# Reshaping a minibinder for a bacterial ArsR-type protein

The target was a bacterial protein containing an ArsR-type helix-turn-helix domain, a fold common among transcriptional regulators. Its binding site was almost entirely helical, a leucine-rich surface interspersed with aromatic and polar side chains.

Target sequence: MSQTTVKLMQECAPVFNLLQDHRRLEILNILFDHPDLSVSELAASLELSRPAVSHHLKLMLDHQLVRVEQRGKERYYTVNLSPSLELLRRLVASLEKDIS

The binder was a 79-residue miniprotein that met this surface with its first and third helices.

Starting binder sequence: NNPILEVLRAVHVVHLQKAKDLEELDRRYERSKRAIREAFAEMKRQGMGVTDESLEIFLLAFGVMYRAFKVEVRRRQAQ

In silico complex, binder last:
Amino acid sequence: MSQTTVKLMQECAPVFNLLQDHRRLEILNILFDHPDLSVSELAASLELSRPAVSHHLKLMLDHQLVRVEQRGKERYYTVNLSPSLELLRRLVASLEKDIS
Amino acid sequence: NNPILEVLRAVHVVHLQKAKDLEELDRRYERSKRAIREAFAEMKRQGMGVTDESLEIFLLAFGVMYRAFKVEVRRRQAQ
């Protein structure tokens, strides 16, 4: 396995780890159905505290799984998987080169 | 971090990304889900540290990726 492939797997690992939590996956699914929910509305839907939901959203924002927009005093989140998909594309291309 | 699962995810997500319309995307999604279930069944037989719960979570995450591609395909078709 090449050094490039190892590095790409290391870059993907935090994203994959975030996608292993049922609650984070449920947040993403709710955002697909209701893309303009506030943190309070998400927390109500999930029966989680607002700090717990904010923590999940911050982790996902930091790893580019969601984007955020400030609208007045409220924050609104949408799914943003394009950066992660590009990493996955690069990983697959590197793996294919290693075995060729 | 299980590198085999990371590769499995990457291969199938990229496979979905290649779909040009919703019908092809749905067909690729269903085929990938079957292949993923078969891969997990084999890994279980070989004692490779996967469980029914890990399969369920993996498929849920794959479904999130599928939904992201549906949005993208619909956006392209609306233009």

All structures and binding effects here were computed, and none was measured experimentally. Each mutant carried one binder substitution and was compared with the best design so far, initially the starting sequence.

## Helix 1 beside target Leu95

Val7Phe was predicted to diminish binding sharply. The binder's valine rested against target Leu95, and phenylalanine kept that contact while also reaching target Met9. The contacts alone did not explain the loss, though the ring may have been too bulky for the space.

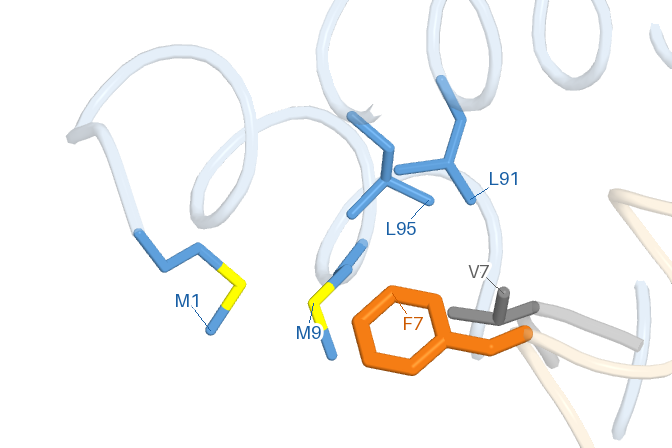
Val7Phe is shown with the old side chain in gray, the new one in orange, and target Met9, Leu91 and Leu95 in blue. These views use one predicted model apiece and draw its polar contacts as dashes; a bond that most other predictions lack is treated as absent in the text.

## Helix 3 along the target surface

Ala68Leu brought a large predicted loss. Alanine's methyl group sat against target Phe32 and Leu81, whereas the leucine mutant could not be placed reliably on the target. Alanine lets helices approach closely, so a longer side chain may have held the surfaces apart.

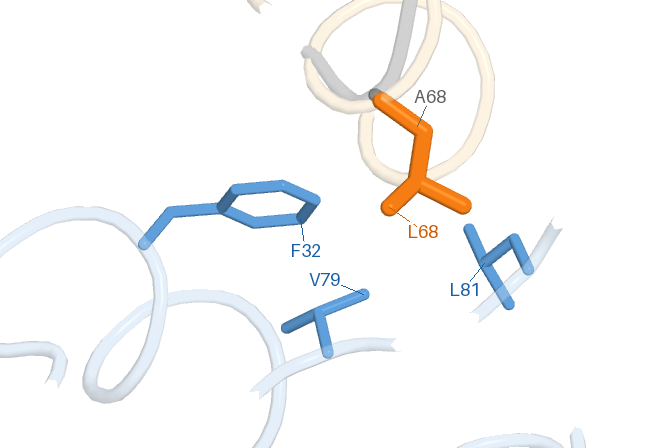
Ala68Leu is laid onto the earlier design's pose, beside target Phe32, Val79 and Leu81.

Ile57Ala scored far below the starting design. Isoleucine lay against target Gln20 and His22, while alanine only grazed target Leu19, Gln20 and Leu25. Elsewhere, binder Glu6 lost target Phe16 and binder Val71 lost target Phe32, suggesting that isoleucine's bulk helped seat both helices.

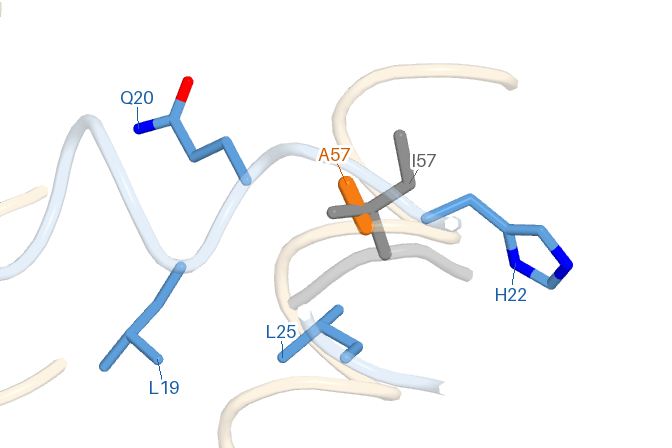
Ile57Ala is shown with target Leu19, Gln20, His22 and Leu25.

Leu60Phe was predicted to be very harmful. Leucine leaned on target His22, but with phenylalanine the binding arrangement became uncertain. Both side chains are hydrophobic, so the ring's rigid shape was a plausible cause.

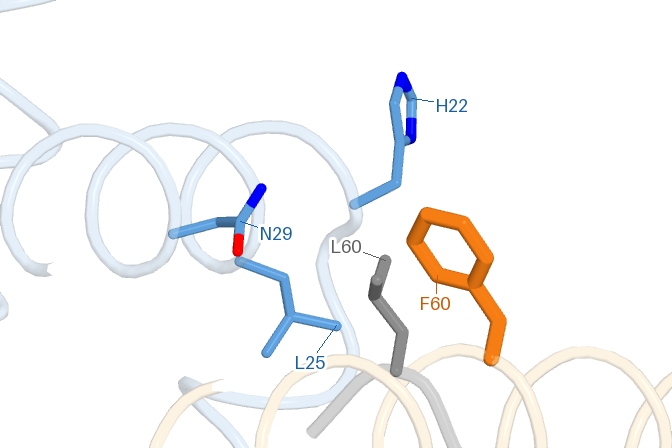
Leu60Phe appears beside target His22, Leu25 and Asn29.

Leu60Gln was predicted to be harmless, but offered no gain and was not kept. Glutamine replaced the packing against target His22 with a hydrogen bond, while binder Val71 lost contact with target Phe32. Apparently a flexible polar side chain could serve here about as well as leucine.

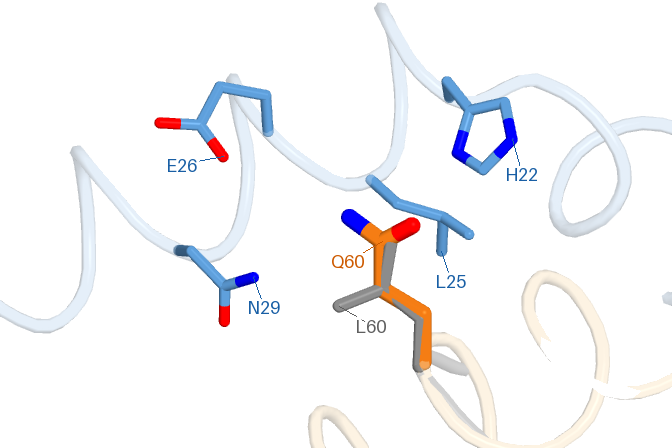
Leu60Gln is shown with target His22, Leu25, Glu26 and Asn29.

Val64His produced a steep predicted loss. Valine touched target Leu28 from the middle of helix 3's binding face, and histidine left no dependable model of the complex. A larger, polar ring probably suited this hydrophobic spot poorly.

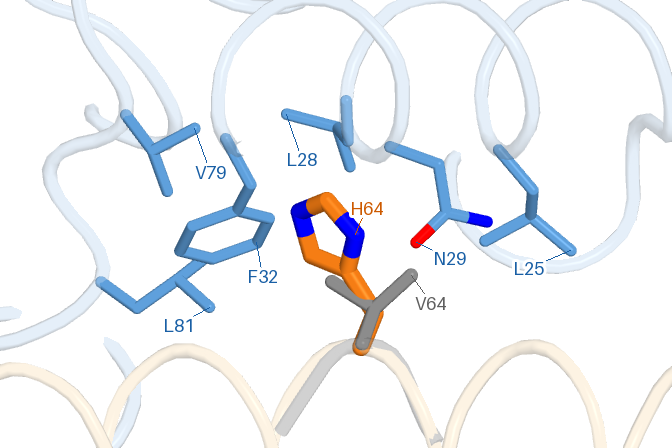
Val64His is laid onto the earlier design's pose, near target Leu25, Leu28, Asn29 and Phe32.

Arg67His was predicted to diminish binding greatly. Arginine hydrogen-bonded to the backbone and side chain of target Asn29, lay against target Phe32 and formed a salt bridge with target Asp33. The mutant's placement was unresolved, but histidine, shorter and usually uncharged, was unlikely to reproduce those interactions.

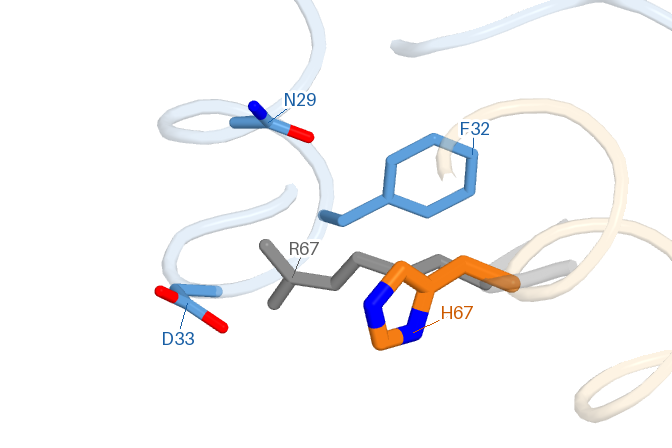
Arg67His appears with target Asn29, Phe32 and Asp33.

Leu60His scored far below the starting sequence, which remained the best design so far. Leucine's contact with target His22 gave way to a complex with no clear arrangement. Since glutamine was tolerated here and both rings were not, shape seemed to matter more than polarity.

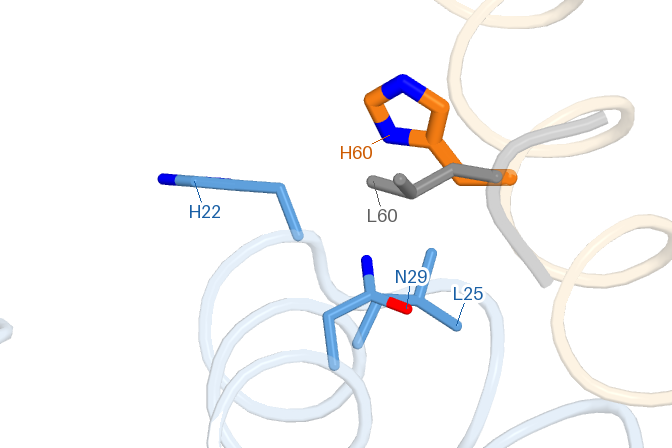
Leu60His is shown beside target His22, Leu25 and Asn29.

## Helix 1 around target Phe16

Arg9Leu was predicted to boost binding and was carried forward. Both side chains packed against target Phe16, but leucine may have covered the ring better without bringing a charge near it. Binder Glu6 also gained contact with target Ala13, and binder Ala61 with target Leu19, consistent with a snugger overall fit.

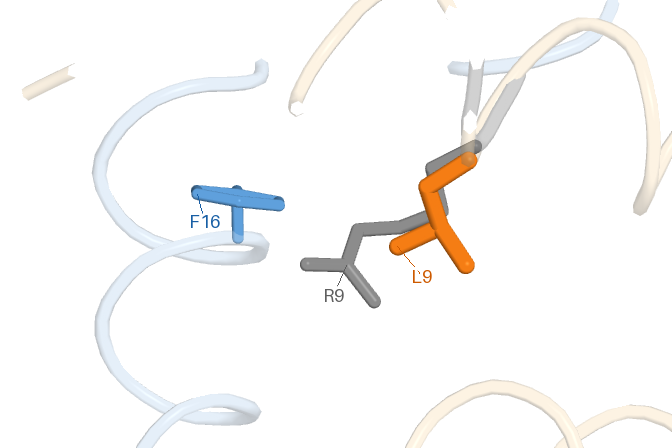
Arg9Leu is shown next to target Phe16.

Leu5Asn scored about level with the best design so far, now the Arg9Leu mutant, and was not retained. Leucine touched target Phe16, while asparagine had no consistent partner on the target. That particular contact with the ring therefore appeared dispensable.

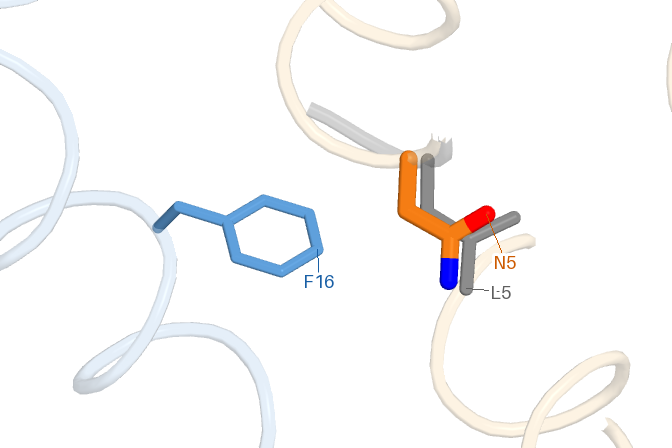
Leu5Asn appears alongside target Phe16.

Glu6Arg left predicted binding essentially unchanged, so glutamate stayed. Arginine preserved the packing against target Ala13 and Phe16, and both touched target Met9 and hydrogen-bonded to its backbone. Binder Val7 reached that methionine too. The reversal of charge seemed to matter little, and the added contacts brought no net benefit.

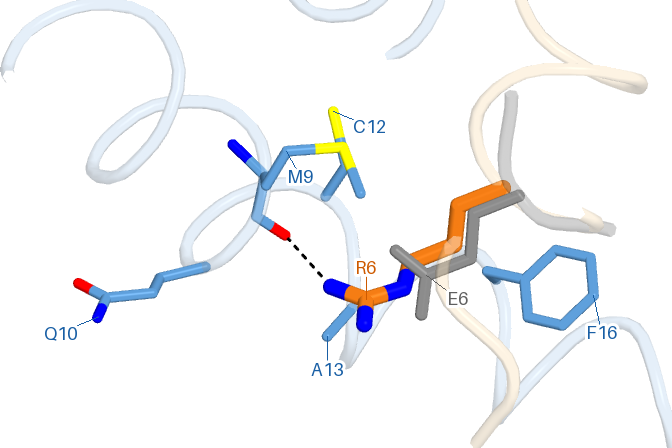
Glu6Arg is shown with target Met9, Gln10, Cys12, Ala13 and Phe16.

## Helix 3 near target Leu85 and Leu19

Phe69Val gave a predicted gain and joined Arg9Leu in the best design so far. Valine maintained phenylalanine's contact with target Leu85. On helix 1, binder Val7, Val14 and Gln17 picked up packing against target Met9, Leu88 and Leu85, respectively, although binder Ala68 on helix 3 lost target Phe32. Removing the ring may have let helix 1 settle closer to the target.

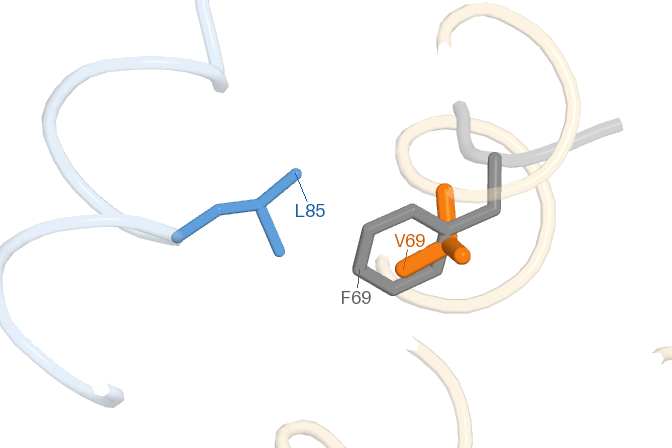
Phe69Val is shown beside target Leu85.

Ala61Met was predicted to be neutral and was not adopted. Alanine touched target Leu19 and Leu25, and methionine extended that reach to target Phe16 and Gln20. Binder Ile57 gained target Asp21 and binder Val71 gained target Phe32, while binder Met65 lost target Leu81. There appeared to be room for a flexible side chain, but little reward for filling it.

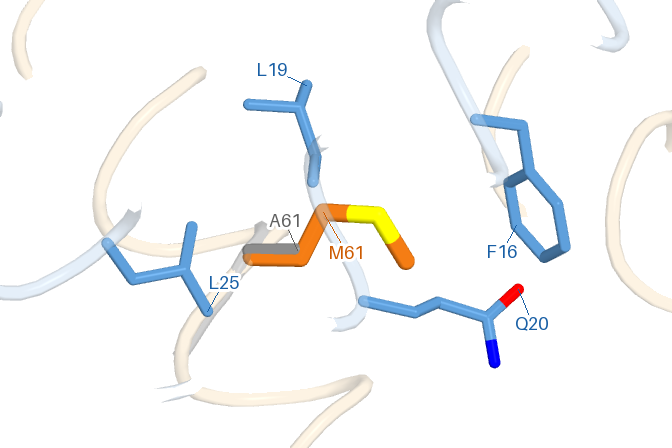
Ala61Met appears among target Phe16, Leu19, Gln20 and Leu25.

## Polar and nonpolar contacts on both helices

Glu6Leu scored about the same as the best design so far and was set aside. Glutamate contacted target Ala13 and Phe16, whereas leucine met target Met9, Cys12 and Phe16, and binder Ala10 gained target Leu88. With acidic, basic and hydrophobic residues all tolerated, position 6 looked permissive.

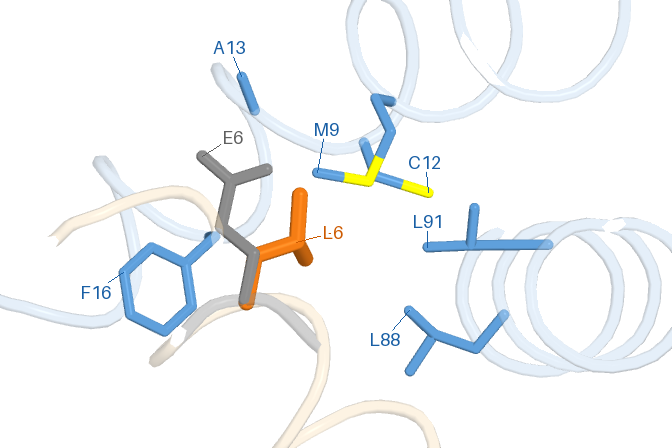
Glu6Leu is shown with target Met9, Cys12, Ala13 and Phe16.

Ala61Ser made no appreciable difference to predicted binding, and alanine remained. Serine exchanged the packing against target Leu19 and Leu25 for hydrogen bonds to target Gln20 and the backbone of target Leu19. Binder Ile57 also reached target Asp21. The new bonds may only have offset the lost packing and the cost of taking a hydroxyl out of water.

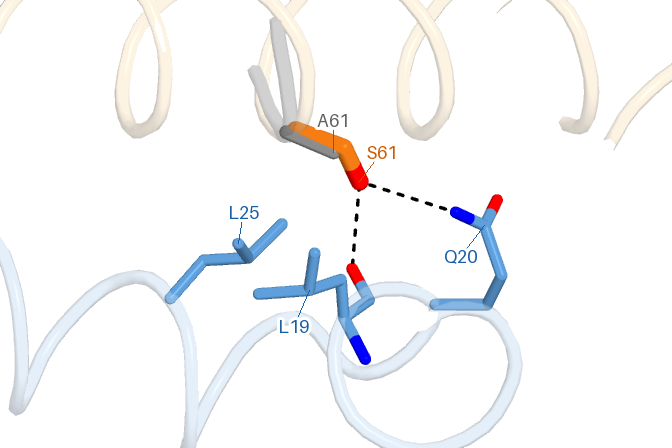
Ala61Ser appears beside target Leu19, Gln20 and Leu25.

Gln17Met was predicted to be neither helpful nor harmful and was not carried forward. Glutamine packed against target Leu85 and Arg89, hydrogen-bonding to the former's backbone and the latter's side chain. Methionine kept only the packing with target Leu85, while binder Ile57 lost target His22 and binder Glu72 lost target Leu85. The contacts did not explain why these losses cost so little.

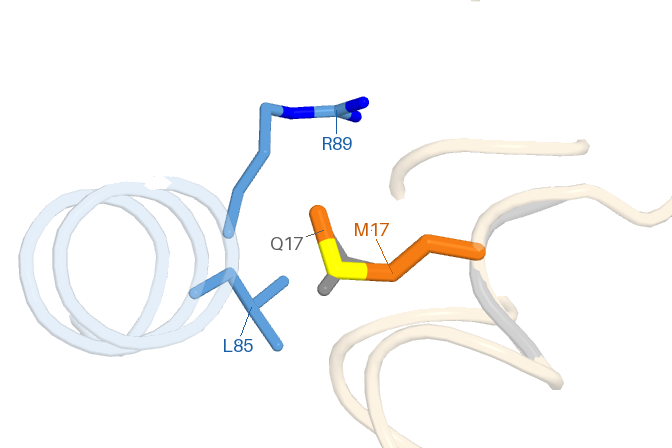
Gln17Met is shown with target Leu85 and Arg89.

## The whole interface

The best design overall was Arg9Leu/Phe69Val, which scored far above the starting design and had a confidently predicted interface.

Final binder sequence: NNPILEVLLAVHVVHLQKAKDLEELDRRYERSKRAIREAFAEMKRQGMGVTDESLEIFLLAFGVMYRAVKVEVRRRQAQ

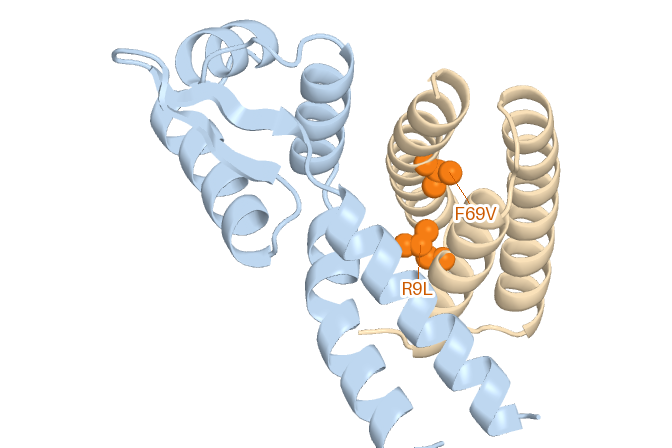
The final complex is shown with the target in pale blue, the binder in pale orange, and the Arg9Leu and Phe69Val side chains as orange spheres.

The predictions favored two helices presenting closely fitted aliphatic side chains. On helix 1, that meant valine at position 7 against target Met9 and Leu95, and leucine at 9 against target Phe16. On helix 3, it meant isoleucine at 57 by target Gln20 and His22, valine at 64 by target Leu25 and Leu28, alanine at 68 by target Leu81, and valine at 69 by target Leu85. The clearest polar preference was for binder Arg67, with the reach and charge to engage target Asn29 and Asp33.

The predictions argued against rings at binder positions 7, 60, 64, 67 and 69, against enlarging Ala68, and against trimming Ile57. Position 60 accepted leucine or glutamine, and positions 5, 6, 17 and 61 tolerated the alternatives tried. On this surface, suitable size and shape appeared to do more for predicted binding than extra contacts did.